Student: What surface does this 81-residue minibinder cover on its target, a tyrosine-specific protein phosphatase domain-containing protein from Nocardioides?

Target: MPLCADPWNEVVPGLFQGGHDVLSQSGSACVVGDEFDLVVSLATRPGYGPSEGVEHVVLRLADAAIDPATGARVDEVAGRVADAVGDGRRVLVRCSGGLNRSGLVVASALVRLGSTPDAAIGAVRAARGPWALTNPGFVAHLRA

Starting binder: QRRRRRSRSRAILIRLDEDDNWLVFQFNDDDDTSILWIKLNPKALEYFRRNYRDGEIIDLDEFYDLVRTLERLNAKDRRSQ

Computed backbone of the complex, before any changes:
Amino acid sequence: MPLCADPWNEVVPGLFQGGHDVLSQSGSACVVGDEFDLVVSLATRPGYGPSEGVEHVVLRLADAAIDPATGARVDEVAGRVADAVGDGRRVLVRCSGGLNRSGLVVASALVRLGSTPDAAIGAVRAARGPWALTNPGFVAHLRA
Amino acid sequence: QRRRRRSRSRAILIRLDEDDNWLVFQFNDDDDTSILWIKLNPKALEYFRRNYRDGEIIDLDEFYDLVRTLERLNAKDRRSQ
Repeated sequence: MPLCADPWNEVVPGLFQGGHDVLSQSGSACVVGDEFDLVVSLATRPGYGPSEGVEHVVLRLADAAIDPATGARVDEVAGRVADAVGDGRRVLVRCSGGLNRSGLVVASALVRLGSTPDAAIGAVRAARGPWALTNPGFVAHLRA
Repeated sequence: QRRRRRSRSRAILIRLDEDDNWLVFQFNDDDDTSILWIKLNPKALEYFRRNYRDGEIIDLDEFYDLVRTLERLNAKDRRSQ
């Protein structure tokens, strides 16, 4: 199963997960303009957007073990994502790889919207591939 | 004649975790590091140890080839028990 090459994928209606071009063999930049009402960036890269006027939340998150304080920040941002999606807004959650960090926040938002942790993990993997959400600390956070 | 494409993040570091249960790929990109975590079954771990070293750096093309191979080996073991 190849890694997903798309700049972003819709995980559920209105909620998108993406990355930058770090895993792209084509070299195409994954630049965001005004396609979304809210962009959550868990890693940033100059010139990758979103455009001015688009609501942009930045939470720099390491793709590493997760401590309780970081987990609380993830849950807070996931709540904002869930609320925006519930309001019919188009939301992108991204990091550099588009696999683990963005997967954690997307799955956390899905849990807040009523999914079980396993269903949320499954939805992320269906959209971004089987290697999404492989960070064991992130999976443990979702199941806690 | 094939053209090789250079990527800004083609240097990919491979690490085995403490318990040799997880293969970790680190992708550096300016101020950020992305990580891919792959759980290895015994067959995939044996393949990795025979062909690679902890701490080795590979390029993106080899990364995709390795991941494809590991996916194949991991899948073969799911019903052997």

Tutor: Mostly loops. The binder's third strand runs past target Arg101, Asp63 and Thr134, its second strand meets Arg45 and Pro136, and its second helix covers Leu3, Leu23 and Trp131. All structures and binding outcomes here are computed, with none measured in an assay. Each mutant is compared with the parent, the best design so far.

Student: Binder Ile35 packs on target Asp63 and makes backbone hydrogen bonds to Asp63 and Asn100, while binder Asn74 grazes target Trp131. How do Ile35→His and Asn74→Phe affect predicted binding?

Tutor: Positively, so this becomes the parent. His35 keeps the backbone bonds and adds a hydrogen bond to Asp63's backbone, while Phe74 packs against Trp131. Either the polar bond or the aromatic contact could be responsible.

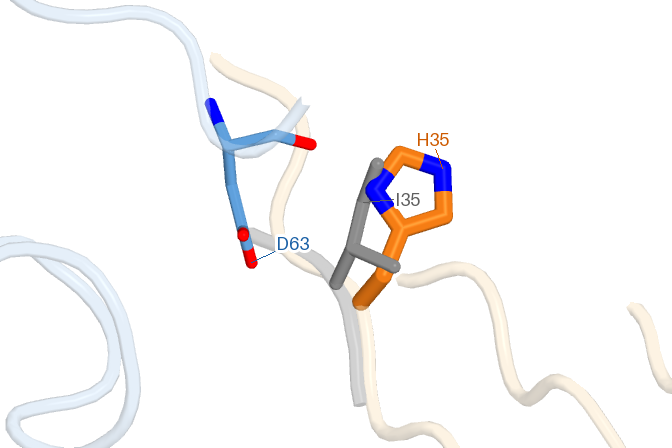
Ile35→His beside target Asp63, with the old side chain gray, the new one orange and target residues blue. Here and below, any dashes link polar atoms that lie close in one sampled model; the text goes by what most predictions agree on, which may be fewer bonds.

Student: Binder Trp22 only brushes target Thr134, and His35 bonds as you describe. With Trp22→Tyr and His35→Arg, is predicted binding increased, decreased or unchanged?

Tutor: Greatly increased, and both carry forward. Tyr22 rests on target Pro136, Arg35 keeps the histidine's bonds, and binder Asp29 and Thr33 gain hydrogen bonds to target His20 and Arg101. Aromatic rings suit proline's flat face, which may help, but neither substitution is isolated.

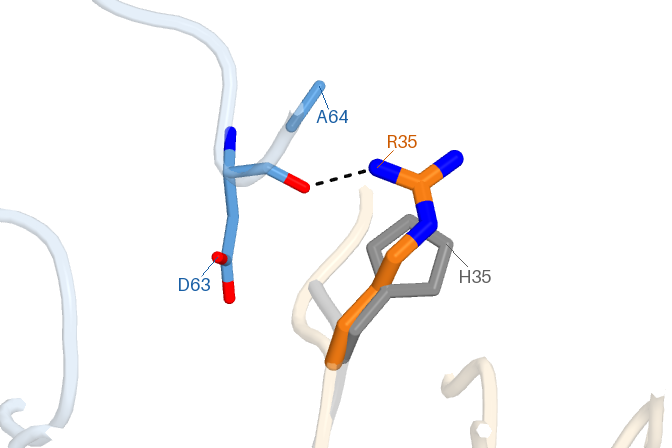
His35→Arg near target Asp63 and Ala64.

Student: Binder Asp30 forms a salt bridge with target Arg45, and Arg35 bonds to target Asp63 and Asn100. Is modelled binding preserved, improved or reduced after Asp30→Gln and Arg35→Asn?

Tutor: Preserved, so the parent stays. Gln30 loses the bridge, while Asn35 makes the same bonds as arginine. Apparently neither charge is essential.

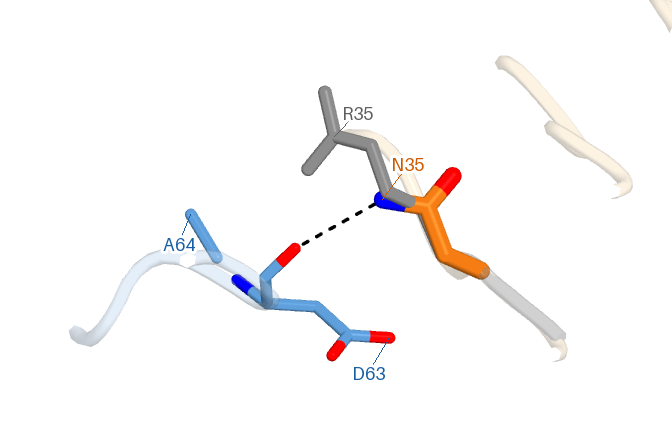
Arg35→Asn near target Asp63 and Ala64.

Student: Binder Arg10 packs on target Val22 and Gln25 and bonds to Val22's backbone. Binder Asp32 hydrogen-bonds to target Ser96 and pairs with Arg101. Would you keep or drop Arg10→Ser with Asp32→Gly?

Tutor: Drop it; predicted binding suffers badly. Neither new residue holds a steady contact, though binder Asp31 picks up Ser96. Losing the carboxylate that complements Arg101 is a plausible cause, but Arg10's contacts vanish too.

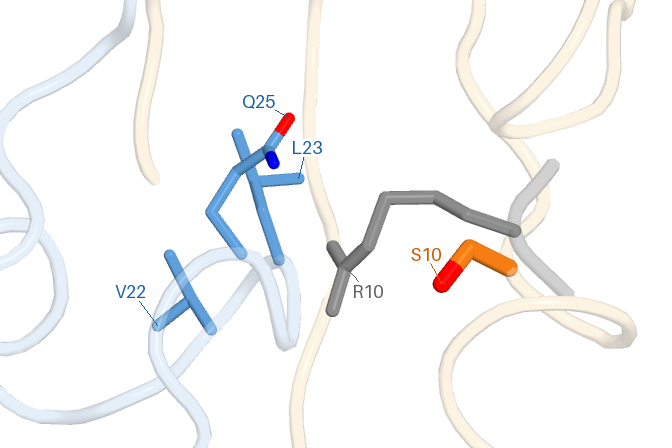
Arg10→Ser near target Val22, Leu23 and Gln25.

Student: Binder Asp29 bonds to target His20 and pairs with Arg45, while Asp32 holds Ser96 and Arg101. Is predicted binding worse or better with Asp29→Gln and Asp32→Tyr?

Tutor: Far worse, so the parent stays. Gln29 finds hydrogen bonds to target Asp21, Ser96 and Arg45, and Tyr32 lies against target Arg60, Leu61 and Ala62. These neutral contacts seem a poor exchange for the salt bridges.

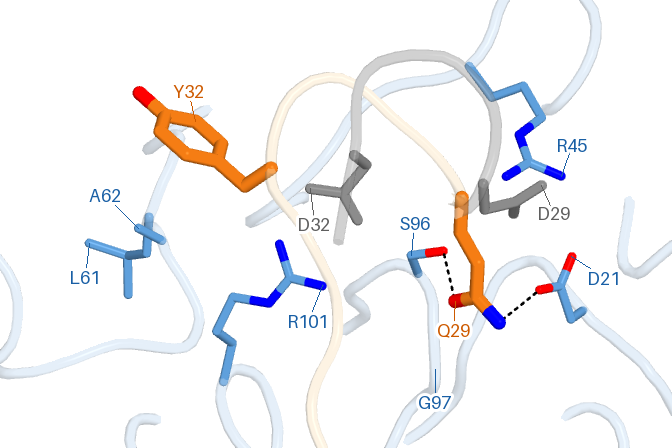
Asp32→Tyr and Asp29→Gln among target residues including Asp21, Arg45, Leu61, Ser96 and Arg101.

Student: Binder Arg10 touches target Val22 and Gln25, and binder Val67 packs on target Trp131. Which is predicted to bind more tightly, the parent or the Arg10→Gln, Val67→Tyr mutant?

Tutor: Neither; they look equivalent, and the parent stands. Gln10 moves onto target Leu23, and Tyr67 both packs on and hydrogen-bonds to Trp131. Arg10 looks replaceable, which points toward Asp32 as the cause of the loss with Ser10 and Gly32.

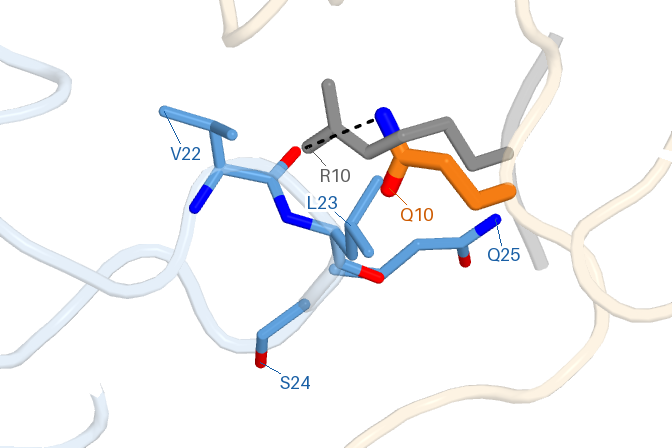
Arg10→Gln beside target Val22, Leu23, Ser24 and Gln25.

Student: Binder Val67 sits on target Trp131, and binder Arg68 skims target Met1. How do Val67→Thr and Arg68→Lys affect computed binding?

Tutor: They don't, really, so neither is adopted. Thr67 only grazes Met1, and Lys68 has no lasting contact. Other binder residues also cover Trp131, perhaps making the valine dispensable.

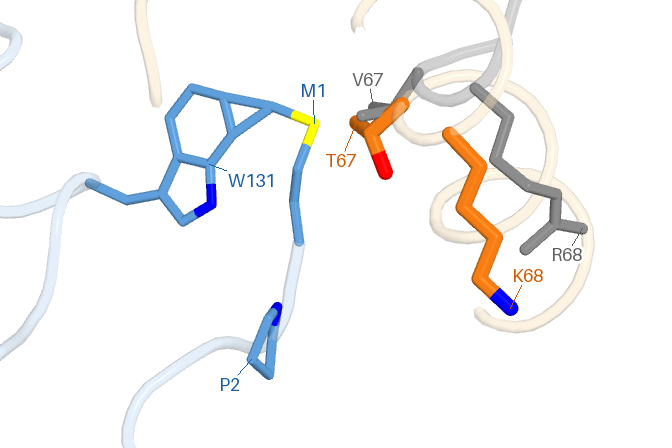
Val67→Thr and Arg68→Lys near target Met1, Pro2 and Trp131.

Student: Binder Asp29 engages target His20 and Arg45, and binder Ile38 packs on target Trp131. How would you classify the predicted effect of Asp29→Phe with Ile38→Gly?

Tutor: A large decrease, so it is discarded. The mutant has no reliable docked position from which to read contacts. Phenylalanine cannot form a salt bridge, and glycine removes packing and may loosen the strand; either could be to blame.

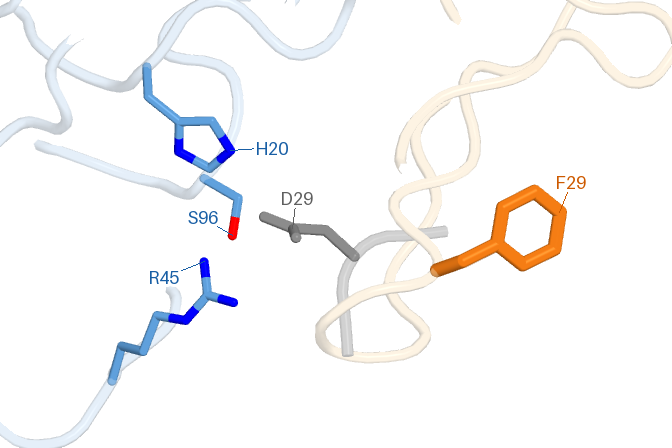
Asp29→Phe, laid onto the parent's pose, near target His20, Arg45 and Ser96.

Student: Binder Arg10 contacts target Val22 and Gln25, and binder Thr33's backbone bonds to target Arg101. Do Arg10→Tyr and Thr33→Trp preserve, improve or reduce predicted binding?

Tutor: They reduce it, and the parent stays. Tyr10 scarcely reaches target Leu23, while Trp33 keeps the backbone bond. Since position 10 accepts glutamine, the bulky tryptophan is a suspect, but the contacts don't settle it.

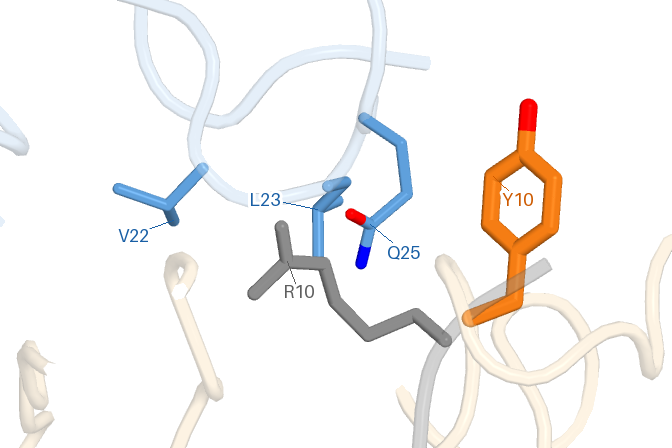
Arg10→Tyr near target Val22, Leu23 and Gln25.

Student: Binder Asp30 pairs with target Arg45. Binder Trp37 packs on target Asp63, Thr134, Asn135 and Pro136, with a backbone bond to Thr134. Keep or drop Asp30→Tyr with Trp37→Leu?

Tutor: Drop it; modelled binding weakens. The binder shifts, Tyr30 lies on target Arg45 and Pro46, and Leu37 retains only the backbone bond. Asp30's charge looked dispensable earlier, so the likelier cause is that leucine cannot span the surface tryptophan's broad ring covers.

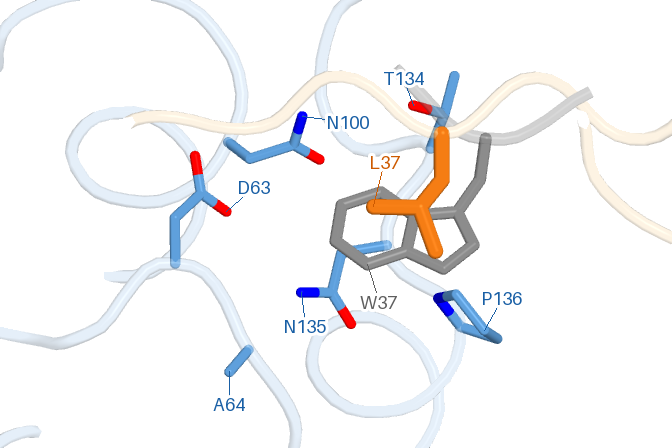
Trp37→Leu near target Asp63, Asn100, Thr134, Asn135 and Pro136.

Student: Binder Asp32 holds target Ser96 and Arg101, and binder Leu60 packs on target Leu23. Worse or better with Asp32→Pro and Leu60→Ile?

Tutor: Far worse by prediction, so both are left behind. Neither new residue keeps a steady contact, and binder Asp29 also loses target His20 and Arg45. Proline removes the charge and lacks the backbone NH a strand uses, which may disturb this whole stretch.

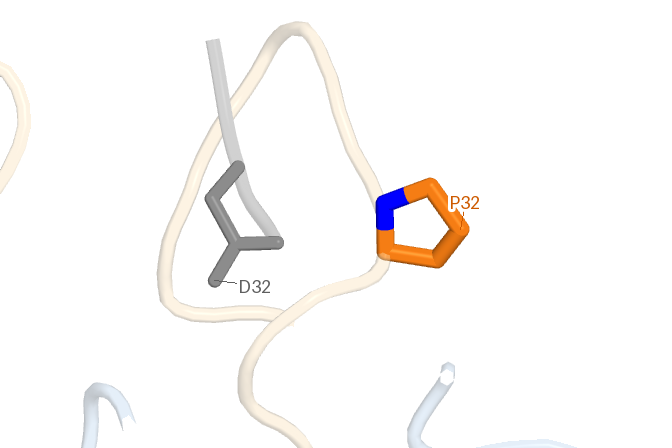
Asp32→Pro, with the parent laid onto the new pose and no target residue close enough to draw.

Student: Binder Ile38 packs on target Trp131, and binder Tyr64 on target Met1 and Leu23. Compare the Ile38→Leu, Tyr64→Glu mutant with the parent: which is expected to bind more tightly?

Tutor: The mutant, which becomes the parent. Leu38 still packs on Trp131, while Glu64 touches only Met1. Leucine may fit the ring better, but the contacts don't explain the gain or tell us which substitution provides it.

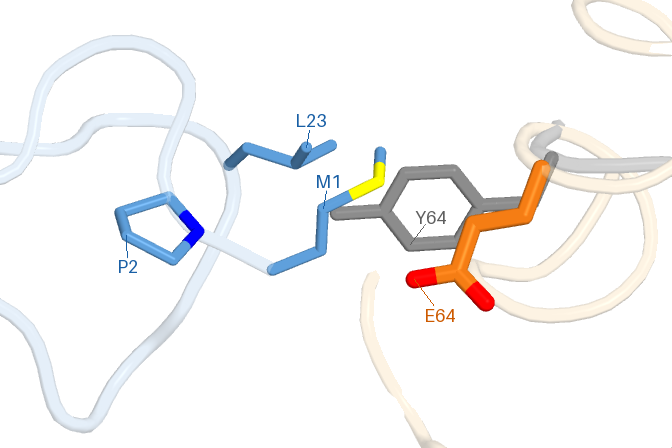
Tyr64→Glu near target Met1, Pro2 and Leu23.

Student: Binder Arg6 and Arg68 have no stable contact with the target. How is predicted binding affected by Arg6→Pro and Arg68→Ala?

Tutor: Hardly at all, so the parent remains. The replacements make no steady contact either, suggesting both positions lie outside the working interface.

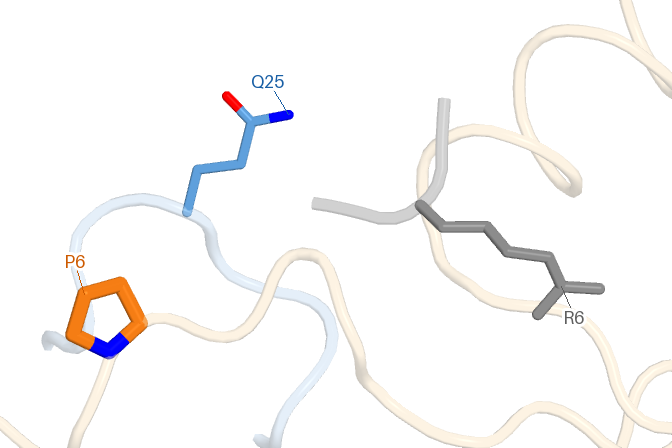
Arg6→Pro near target Gln25, with the parent laid onto the new pose.

Student: Now Arg6→Pro, at that same detached position, comes with Ser34→Thr; binder Ser34 hydrogen-bonds to target Arg101. Is computed binding increased, decreased or unchanged?

Tutor: Unchanged, and we stay with the parent. Pro6 remains detached, while Thr34 keeps the bond and adds packing on target Leu23. Threonine retains a hydroxyl, so it can probably do serine's job.

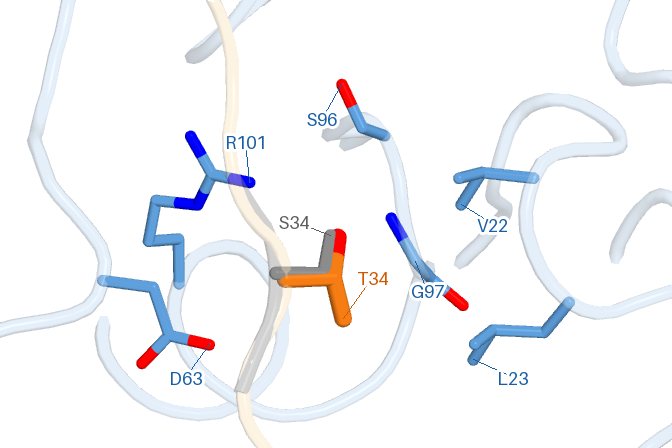
Ser34→Thr among target residues including Leu23, Ser96, Gly97 and Arg101.

Student: In this parent, binder Asp30 still pairs with target Arg45, and Arg35 bonds to target Asp63 and Asn100. Do Asp30→Gln and Arg35→Asn preserve, improve or reduce predicted binding here?

Tutor: They preserve it again and are not carried forward. The bridge goes, and Asn35 keeps the bonds. Position 35 seems to work largely through its backbone, which these side chains leave available.

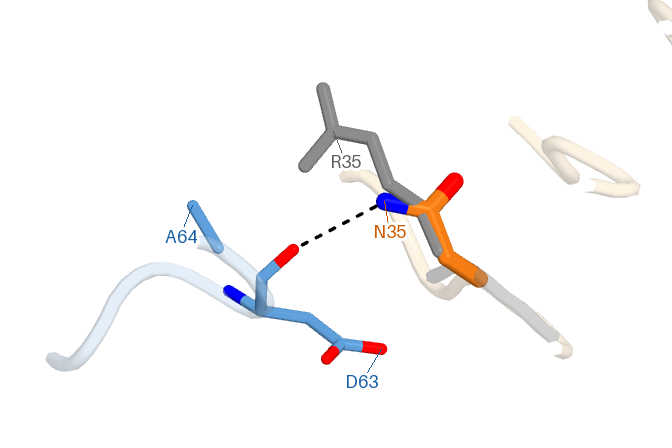
Arg35→Asn beside target Asp63 and Ala64.

Student: Binder Phe27 packs on target Val22 and Leu23, and Ser34 bonds to target Arg101. Would you keep Phe27→Leu with Ser34→Thr?

Tutor: Either way; predicted binding doesn't shift, so the parent stands. Leu27 covers the same nonpolar pair, suggesting an aromatic ring is unnecessary. Thr34 this time trades the Arg101 bond for packing on Val22, so that bond appears optional.

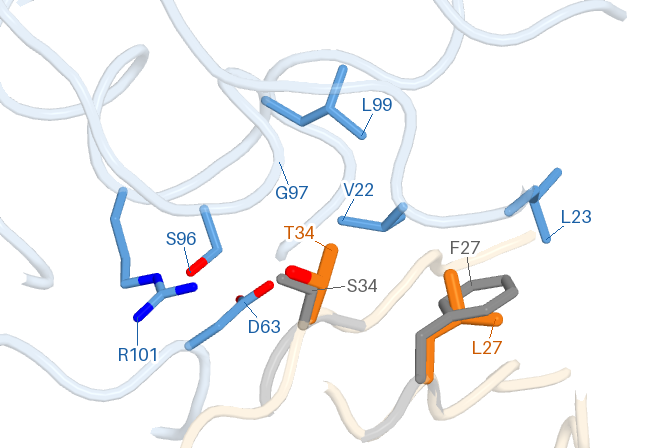
Ser34→Thr and Phe27→Leu among target residues including Val22, Leu23 and Arg101.

Student: Binder Arg10 bonds to the backbone of target Val22, and Val67 packs on target Trp131. Is modelled binding worse or better with Arg10→Phe and Val67→Ser?

Tutor: Neither, and the parent is retained. Phe10 packs on target Val22 and Leu23, and Ser67 still touches Trp131. An aromatic ring is thus tolerated at position 10, adding to the suspicion that Trp33 caused the loss alongside Tyr10.

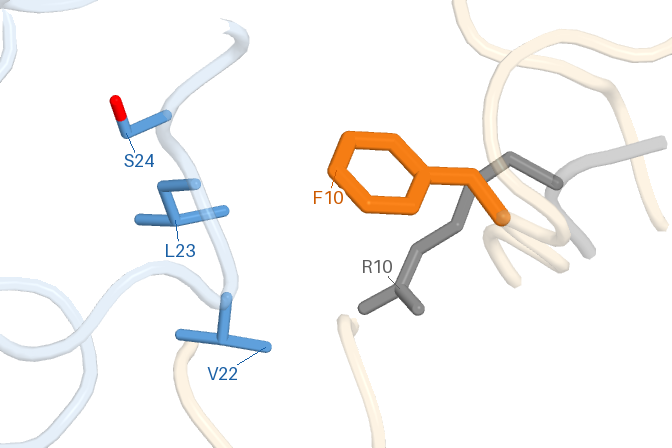
Arg10→Phe beside target Val22, Leu23 and Ser24.

Student: Binder Trp37 spans target Asp63 and Thr134 through Pro136, and binder Glu64 touches target Met1. Which is predicted to bind more tightly, the parent or the Trp37→Asn, Glu64→Ile mutant?

Tutor: The parent, by a wide margin, so it stays. The mutant settles into no trustworthy pose. As with leucine, losing tryptophan's broad packing is the likely reason, though Ile64 could contribute.

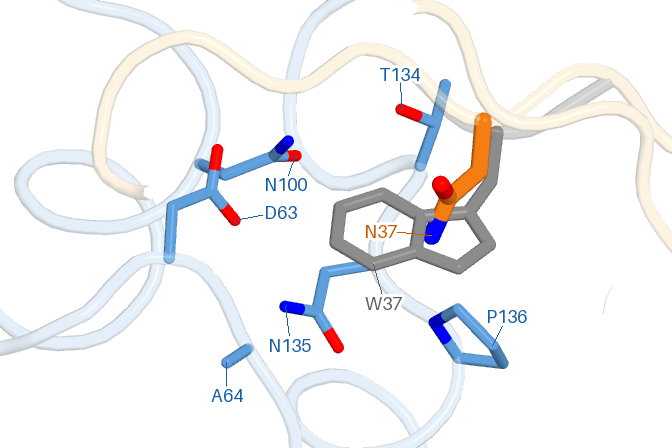
Trp37→Asn, laid onto the parent's pose, near target Asp63, Asn100, Thr134, Asn135 and Pro136.

Student: Binder Arg10 bonds to target Val22's backbone, and binder Asn21 makes no lasting contact. How do Arg10→Gln and Asn21→Gly affect expected binding?

Tutor: They don't appreciably, so the parent holds. Gln10 packs on target Leu23, and Gly21 stays clear of the target. Both loop positions seem permissive.

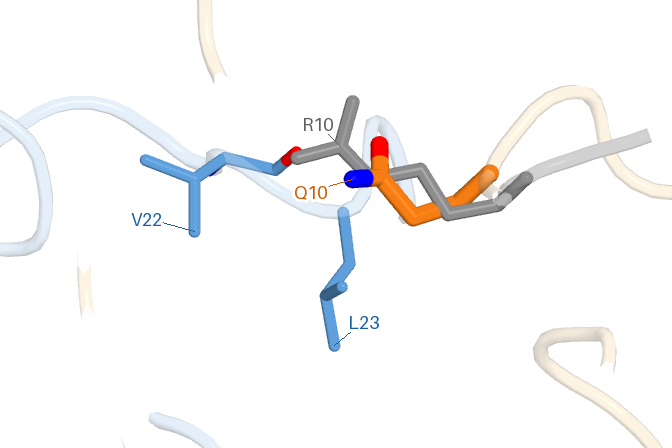
Arg10→Gln beside target Val22 and Leu23.

Student: Which design is best overall?

Tutor: The current parent, carrying Trp22→Tyr, Ile35→Arg, Ile38→Leu, Tyr64→Glu and Asn74→Phe. It is predicted to bind far better than the start, with a confidently modelled interface.

Final binder: QRRRRRSRSRAILIRLDEDDNYLVFQFNDDDDTSRLWLKLNPKALEYFRRNYRDGEIIDLDEFEDLVRTLERLFAKDRRSQ

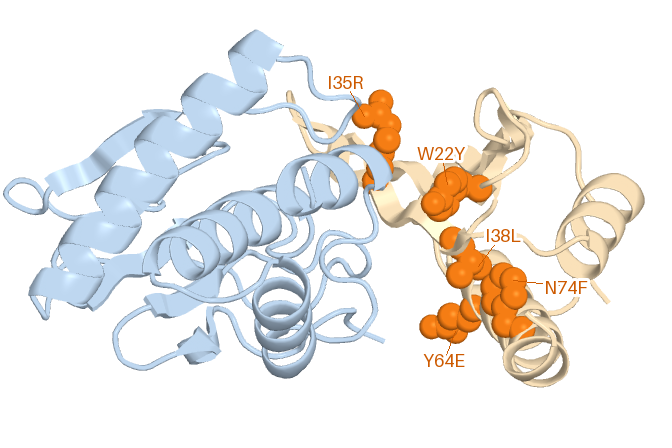
The final complex, with the target pale blue, the binder pale orange and side chains that differ from the start as orange spheres.

Student: So what does this target want from a binder?

Tutor: The predictions favor carboxylates at binder position 32, facing target Ser96 and Arg101, and position 29, facing target His20 and Arg45. They also favor tryptophan at binder 37, across target Thr134 to Pro136. Every mutant replacing one of these fares worse, though each carries a second substitution.

Around that core, they favor a strand whose backbone at binder 35 bonds to target Asp63 and Asn100, tyrosine at binder 22 against target Pro136, and nonpolar side chains at binder 38 on target Trp131 and binder 27 on target Val22 and Leu23. Binder positions 6, 10, 21, 30, 34, 67 and 68 accept some variation. Avoid neutralizing Asp29 or Asp32 or shrinking Trp37, and be wary of glycine, proline or added bulk in the binder's third strand.